Antibody Fv variants against a Streptomycetaceae ankyrin repeat protein

An arginine on a loop distinguished the site on the target, an ankyrin repeat domain-containing protein from Streptomycetaceae, amid acidic and aromatic side chains. All structures and binding effects described here were predicted, not measured.

Target sequence: MTMADALKRENPWTPAHQAVELSEHATLTRVLDEGADADEVCCRMNLLMHAIDTEVDVANQSGEPIDSALTAVLLAYGADPHLAVNGETAYDWASELRHDMAIRLMDRFSTRQAKLKARFRSIRRR

Starting Fv: VH: QVQLVQSGAEVKKPGASVKVSCKASGYTFTDYNLNWVRQAPGQGLEWMGEIFPDNGETYYDEKFQGRVTMTRDTSISTAYMELSRLRSDDTAVYYCARAEEGPRGGLGYWGQGTTVTVSS VL: DIQMTQSPSFLSASVGDRVTITCRASQSISTSLAWYQQKPEKAPKRLIYKANTLESGVPSRFSGSGSGTEFTLTISSLQPEDFATYYCQQGKSASFTFGQGTKLEIK

The predicted pose of the binder on its target:
Amino acid sequence: MTMADALKRENPWTPAHQAVELSEHATLTRVLDEGADADEVCCRMNLLMHAIDTEVDVANQSGEPIDSALTAVLLAYGADPHLAVNGETAYDWASELRHDMAIRLMDRFSTRQAKLKARFRSIRRR
Amino acid sequence: QVQLVQSGAEVKKPGASVKVSCKASGYTFTDYNLNWVRQAPGQGLEWMGEIFPDNGETYYDEKFQGRVTMTRDTSISTAYMELSRLRSDDTAVYYCARAEEGPRGGLGYWGQGTTVTVSS
Amino acid sequence: DIQMTQSPSFLSASVGDRVTITCRASQSISTSLAWYQQKPEKAPKRLIYKANTLESGVPSRFSGSGSGTEFTLTISSLQPEDFATYYCQQGKSASFTFGQGTKLEIK
Repeated sequence: MTMADALKRENPWTPAHQAVELSEHATLTRVLDEGADADEVCCRMNLLMHAIDTEVDVANQSGEPIDSALTAVLLAYGADPHLAVNGETAYDWASELRHDMAIRLMDRFSTRQAKLKARFRSIRRR
Repeated sequence: QVQLVQSGAEVKKPGASVKVSCKASGYTFTDYNLNWVRQAPGQGLEWMGEIFPDNGETYYDEKFQGRVTMTRDTSISTAYMELSRLRSDDTAVYYCARAEEGPRGGLGYWGQGTTVTVSS
Repeated sequence: DIQMTQSPSFLSASVGDRVTITCRASQSISTSLAWYQQKPEKAPKRLIYKANTLESGVPSRFSGSGSGTEFTLTISSLQPEDFATYYCQQGKSASFTFGQGTKLEIK
């Protein structure tokens, strides 16, 4: 039995959620490139929620500053911070866990998406 | 306001099945997972499983896999838990409870409980 | 399964005492922890969720703390109505797991 097999048996993570839980940034990118849904839900949370929670938990356990790499990867792959799971969003989780950089990243990607939408609508009306 | 109202007490013989109902009101039934938790006399709380009413997807604790079936009828906002091949150690109070705010919220609203007694 | 271990299993204290109940997870659950109070013949009642968020209508003498694997429930000044059994519960895994409970008796 490999370590990866033991981890899968304890919790039924999908490959993307397992990469988030283990903080495996390169694995997460590869799984997303292979077509995993950036908004995938497993064990009552979507990937953004899981990333925010993992980044805060790792920081709390290590005493290091909160990392943002998992969150940034998911946003770059189009994860939607406004999707609700059981009445909460990734914004709610980031606010409550005091993950300020995650909020900034989600804001920046939302602003970029709004600008791209406005540009496409302007072109279409012409 | 959120309410979960369960069906009444049941007395069953070993080998039978029991089906407990949980009628939800005061919220959009399909938006929250419902959980089933039991408590044998003098014992602690034991999680049995959950159902997501929107699509009927279930997750059962390994201890109950193969004996428990959780279903729902969204037209009447009612969830059901059926436990088969009953044994005397299935004698317990069975609760339905609504999951809150994903993994961090726990079980915010509970039904009143349904006593199931299994005896010959 | 994530095992939850509460301590103590039984506690006797006087009105006005500060009471602390602890819960330990077998692996990190981040802040995915709730506390429940159960009185005899009643359904459990959620007191605290997200490790430290107090449920609406719960007296401010109740508080929760911790993250990762170690968590505490504190009652700052014990009242007679606080006689009950207290449970912690993790929500991180697909299977929720409860601690075994702490029975609190008031002297």

Numbering is sequential along each chain; antibody residues carry VH or VL, and unprefixed residues belong to the target. The arginine, R44, initially lay against VH E50, VH P103 and VL F96. Each variant was made from, and compared with, the best design so far, termed the template.

Variant 1 combined VH E101H and VH R104F in CDR-H3 with VL S28D in CDR-L1. VH E101 had a backbone hydrogen bond with N86 and lay against the like-charged E88, VH R104 formed salt bridges with E88 and E96 and rested on W93, and VL S28 hydrogen-bonded to D57. By the score, the variant was far inferior. It could not be placed reliably, perhaps because it removed a positive charge from one acidic patch and added a negative charge beside another.

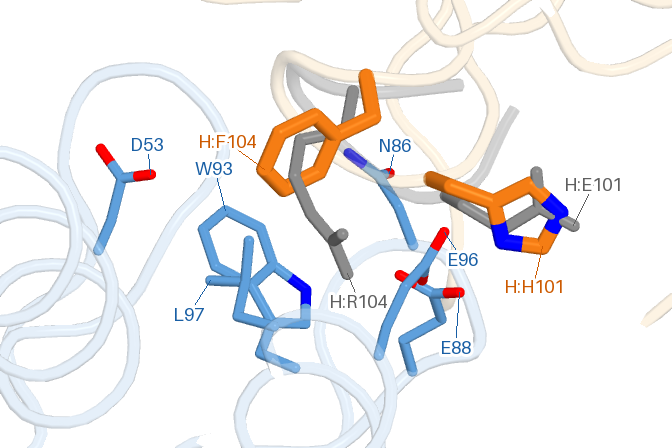
VH R104F and VH E101H near N86, E88, W93 and E96, with old side chains gray, new ones orange and target residues blue. Here and below, any dashes link polar atoms that lie close in one sampled model; the description keeps to bonds found in a majority of the models.

Variant 2 carried VL K50N in CDR-L2 and VL K92N in CDR-L3. The first lysine had paired with E88 and E96, and the second with E21 and D53 while lying along W13 and M45. The result was far inferior, with no dependable binding geometry. Short, neutral asparagines presumably could not replace those charge pairs, although neither mutation was tested alone.

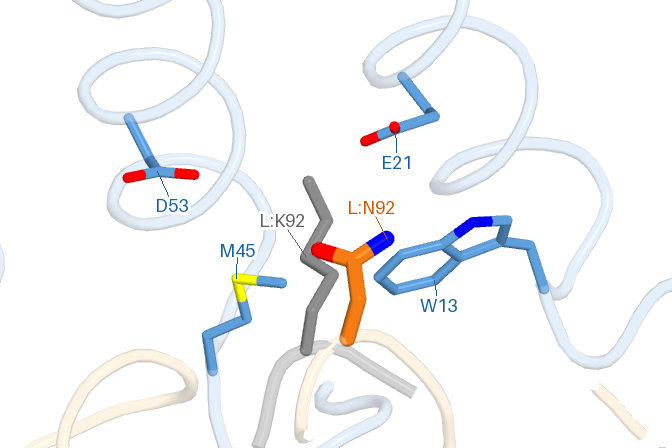
VL K92N with W13, E21, M45 and D53.

Variant 3 made the single CDR-H3 mutation VH G102Y, where glycine had only grazed R44 and N86. It scored as far inferior, and its placement was uncertain. The loop may have lacked room for a ring, or needed a backbone shape that glycine adopts easily.

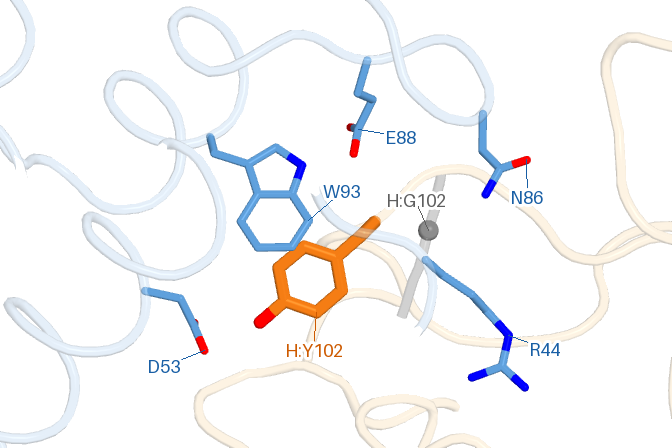
VH G102Y laid onto the template's pose, near R44, N86, E88 and W93.

In variant 4, VL S28V and VL S30R replaced CDR-L1 serines that hydrogen-bonded to D57 and D53, respectively. This pair was far inferior to the template and gave no trustworthy complex. Arginine might seem suited to aspartates, but small hydroxyl groups possibly fitted this surface better.

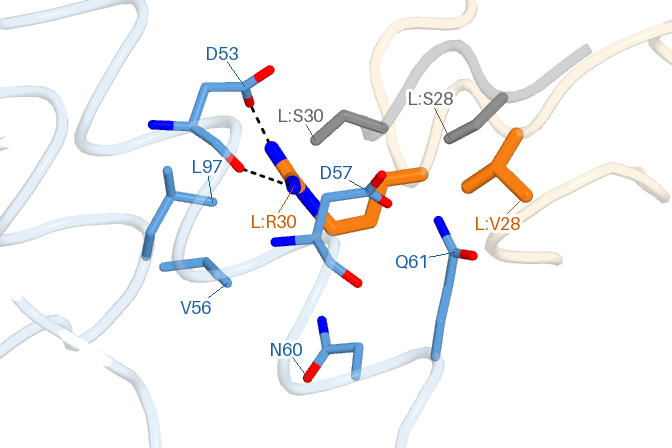
VL S30R and VL S28V beside D53, D57, N60 and Q61.

Variant 5 joined VH R104N to VL F96N in CDR-L3. The arginine had engaged E88, E96 and W93, and the phenylalanine had leaned on R44. The score placed the variant as far inferior. Its contacts could not be assigned, but asparagine offered neither the charge of the first residue nor the broad surface of the second.

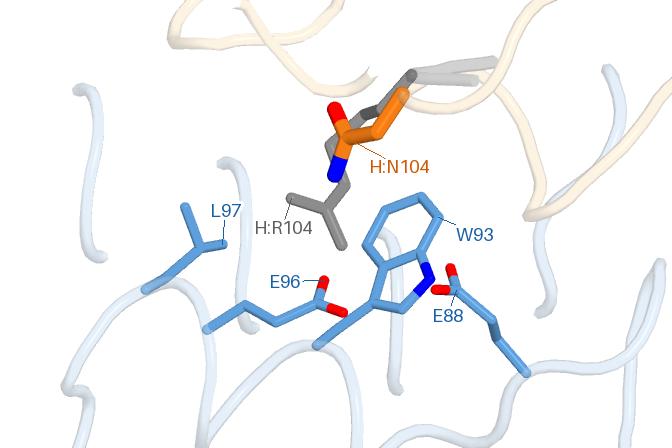
VH R104N with E88, W93, E96 and L97.

Variant 6 comprised VH Y32G in CDR-H1, VL S28G, and VL A94P in CDR-L3. The tyrosine had brushed N86, the serine had bonded to D57, and the alanine had touched P12 while its backbone hydrogen-bonded to N11 and R44. The combination proved far inferior, without a settled orientation. The glycines may have loosened their loops, and the effect of proline could not be separated from theirs.

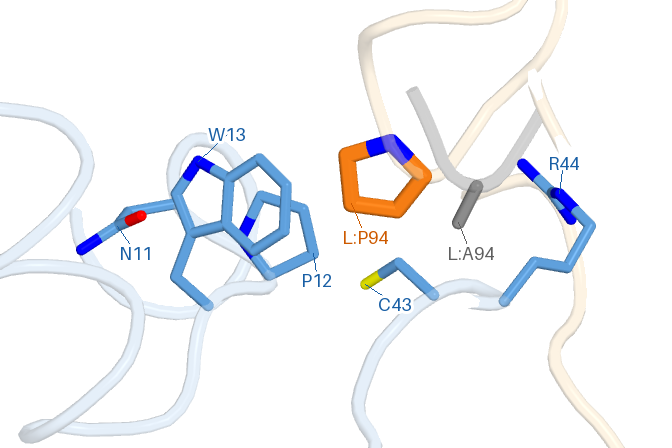
VL A94P near N11, P12, C43 and R44.

Variant 7 contained only VH E50N, at a CDR-H2 glutamate that formed a salt bridge with R44. It was far inferior by the score, and no reliable complex emerged. The likely cost was the loss of the only acidic partner that this template offered R44.

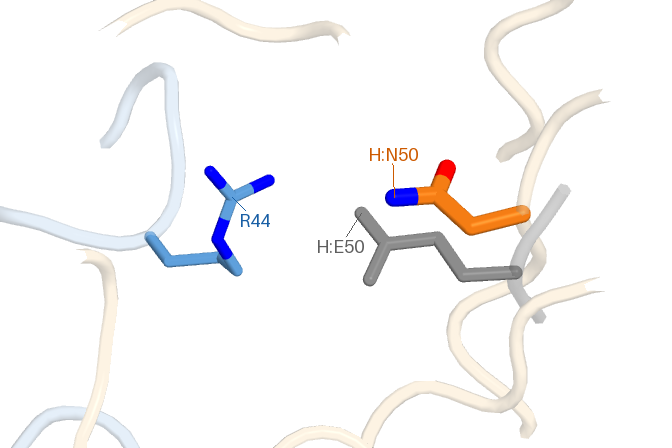
VH E50N beside R44.

Variant 8 brought together VH G102V, VL S28D and the CDR-L3 mutation VL G91R. Both glycines had lightly touched R44, the VH one also N86, and the serine had bonded to D57. The outcome was far inferior, leaving the interface unresolved. Crowding at either glycine position was a plausible cause, as was charge repulsion near R44 or D57.

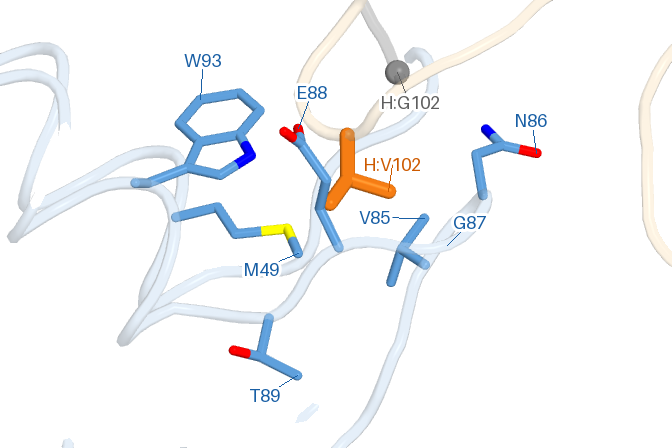
VH G102V superimposed on the template's pose, near V85, N86, E88 and W93.

Variant 9 introduced VH P103M in CDR-H3, VL T31Q in CDR-L1, and VL G91P. The original proline had nestled against R44, M45 and W93; the threonine had skimmed D53 and L97, and the glycine R44. This set was far inferior and could not be positioned with confidence. Moving proline out of one loop and into another may have distorted the backbone around R44.

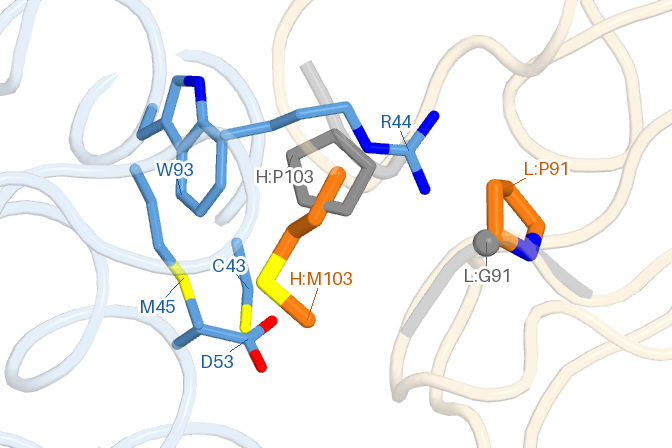
VH P103M and VL G91P around R44, M45 and W93.

Variant 10 made one mutation, VL F96E, at the ring that rested against R44. It was superior by the score and became the template. The glutamate still lay against R44 and added a salt bridge, which probably explained the gain, since a carboxylate complements the positive guanidinium group. The VL G91 backbone also gained a hydrogen bond to R44, and the charge of VH E101 no longer sat close to that of E88.

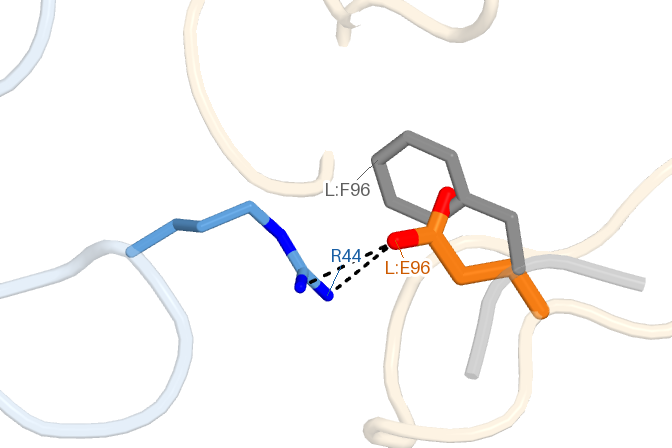
VL F96E beside R44.

Variant 11 combined VH F52D in CDR-H2 with VH E101N and VL A94P. The phenylalanine had no persistent target contact, the glutamate lay against E88, and the alanine touched P12 and made a backbone hydrogen bond to N11. The variant proved superior, and all three mutations were carried forward. VH D52 had no steady partner, VH N101 stayed against E88, and VL P94 only brushed P12 and C43. The VH G102 backbone gained a hydrogen bond to R44, while the salt bridges from VH E50 to R44 and VH R104 to E88 were lost. Removing a negative charge beside E88 may have helped, but the contacts did not clearly explain the gain.

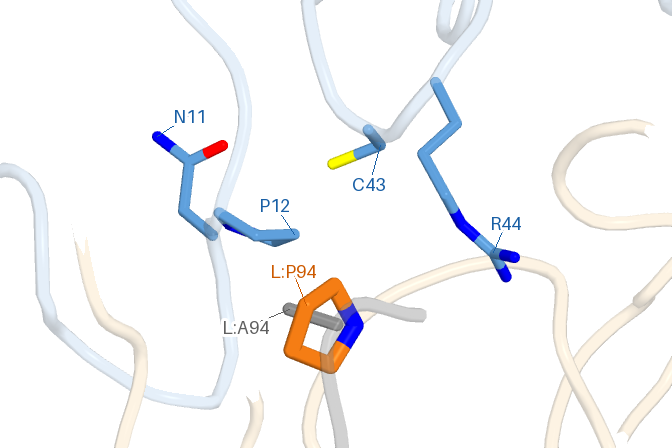
VL A94P with N11, P12, C43 and R44.

Variant 12 paired VH N33T, at a CDR-H1 residue in marginal contact with R44, with VL E96F, at the glutamate salt-bridged to it. The score rated it far inferior. The phenylalanine again leaned on R44, and VH G102 lost its bond there. VH Y32, VH T33 and VH N101 gained contacts with N86, and VH E50 regained its salt bridge, but these apparently did not compensate for the missing VL carboxylate.

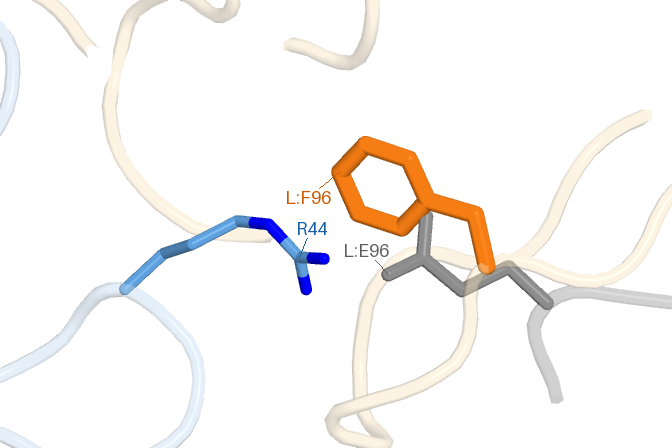
VL E96F next to R44.

Variant 13 carried VH D52Y, VL P94V and VL E96F. The aspartate had lacked a steady partner, the proline had grazed P12 and C43, and the glutamate had paired with R44. It too was far inferior. VH Y52 scarcely reached R44, VL V94 rested on C43, and VL F96 on R44. The backbones of VL S93 and VL V94 bonded to R44 and the VH E50 salt bridge returned, while the VH G102 bond disappeared. VL E96F, shared with variant 12, was the most likely cause.

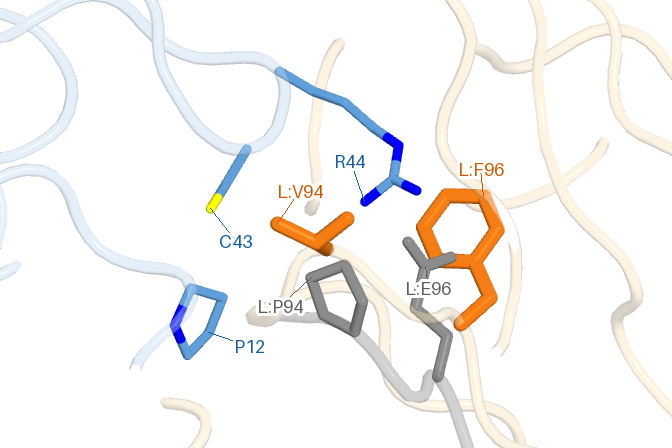
VL P94V and VL E96F with P12, C43 and R44.

Variant 14 altered CDR-H3 through VH N101A and VH P103S. The asparagine had lain against E88, and the proline against R44 and W93. Superior by the score, this variant became the template. VH A101 kept the E88 contact and made a backbone-to-backbone hydrogen bond with N86; VH S103 did likewise with R44 and touched M45. VH Y32 settled against N86 and G87, and VH N33 against R44. Unlike proline, serine has a backbone NH to donate, and it may have let the loop fit more closely, though neither mutation was isolated.

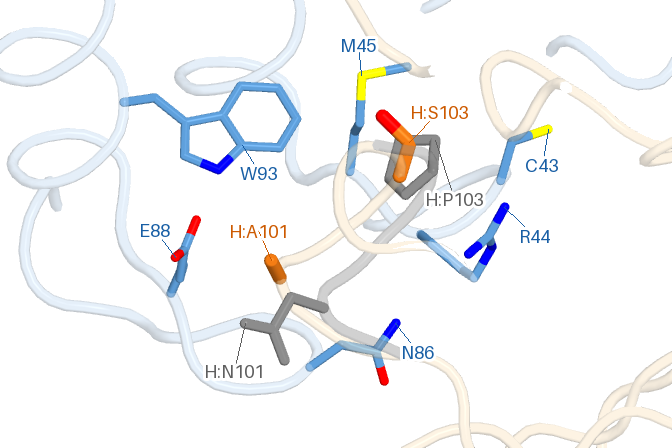
VH P103S and VH N101A near R44, M45, N86 and E88.

Variant 15 comprised VH Y32F, VL S93R and VL E96D. The tyrosine had rested on N86 and G87, the CDR-L3 serine on W13, and the glutamate on R44, its salt-bridge partner. The score was essentially unchanged, so the template was kept. VH F32 preserved the ring's contacts, VL D96 preserved the salt bridge, and VL R93 spread over P12, W13 and C43. VL K50 gained packing against the target's E96, but VH N33 and VH G102 lost contacts with R44. Gains and losses may have cancelled.

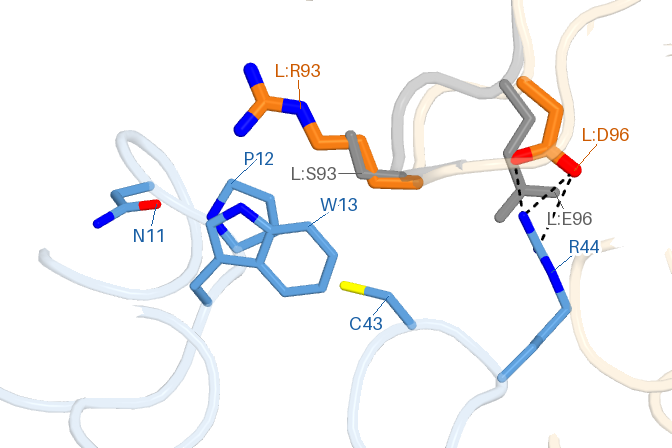
VL S93R and VL E96D with P12, W13, C43 and R44.

Variant 16 introduced VH E50N, VH A99E and VH R104N. In this template the glutamate again paired with R44, the CDR-H3 alanine lay at the edge of R44 and N86, and the arginine paired with E96 while covering W93 and L97. The variant was far inferior, with no credible placement. The new glutamate apparently could not offset the lost charge pairs, and may itself have crowded the loop.

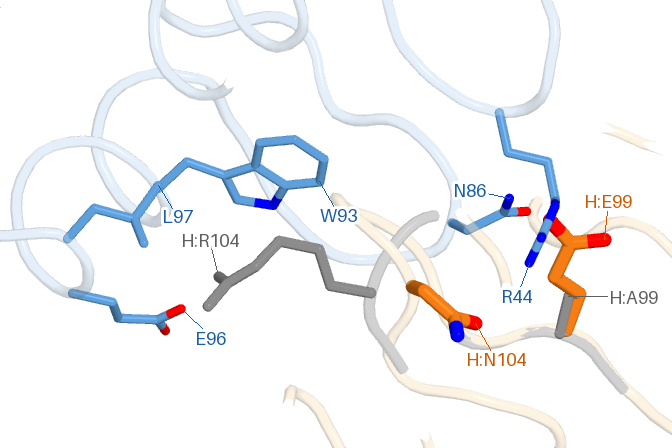
VH R104N and VH A99E laid onto the template's pose, near R44, N86, W93 and E96.

Variant 17 combined VH Y32L with VH T58Q in CDR-H2. The tyrosine had lain over N86 and G87, and the threonine had made a backbone hydrogen bond to K8. It was inferior by the score and was not retained. The antibody shifted, leaving VH L32 and VH Q58 in only faint contact with N86 and K8, respectively. VH N33 lost its packing against R44, and VH A101 its hold on N86 and E88. Since phenylalanine had preserved the local contacts, a flat ring may suit this position, although VH T58Q could also have contributed.

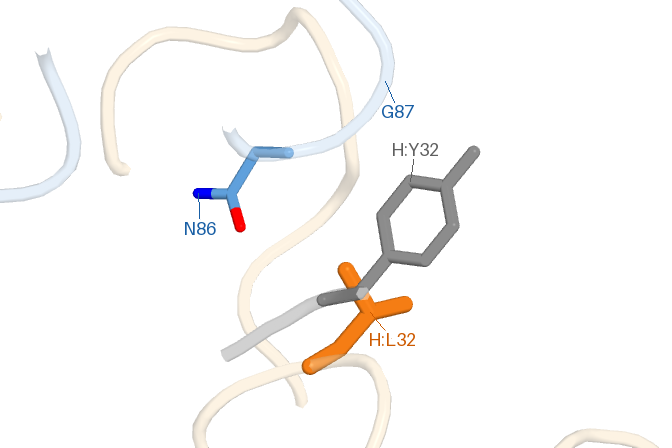
VH Y32L beside N86 and G87.

The best design overall was variant 14, which was far superior to the start by the score and had a confidently predicted interface. It differed from the start by VH F52D, VH E101A, VH P103S, VL A94P and VL F96E.

Final Fv: VH: QVQLVQSGAEVKKPGASVKVSCKASGYTFTDYNLNWVRQAPGQGLEWMGEIDPDNGETYYDEKFQGRVTMTRDTSISTAYMELSRLRSDDTAVYYCARAEAGSRGGLGYWGQGTTVTVSS VL: DIQMTQSPSFLSASVGDRVTITCRASQSISTSLAWYQQKPEKAPKRLIYKANTLESGVPSRFSGSGSGTEFTLTISSLQPEDFATYYCQQGKSPSETFGQGTKLEIK

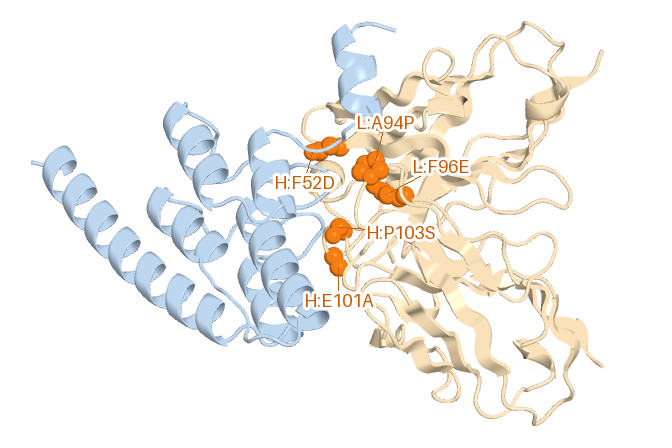
The whole final complex, with the target pale blue, the antibody pale orange and side chains that differ from the start as orange spheres.

The predictions favored a binder that surrounded R44 with acidic side chains at VH 50 and VL 96, where glutamate or aspartate appeared to serve, and with backbone hydrogen bonds from VH G102, VH S103 and VL G91. Around this center they favored long, basic side chains: VH R104 and VL K50 toward the patch containing E88 and E96, and VL K92 toward E21 and D53. Serines at VL 28 and VL 30 suited D57 and D53, an aromatic ring at VH 32 covered N86 and G87, and a small, neutral residue at VH 101 sat beside E88. Most of these preferences came from combined mutations, with single-mutation support only at VH 50, VH 102 and VL 96. The predictions argued against neutralizing the charged partners, restoring phenylalanine at VL 96, or putting bulky side chains in place of the glycines next to R44.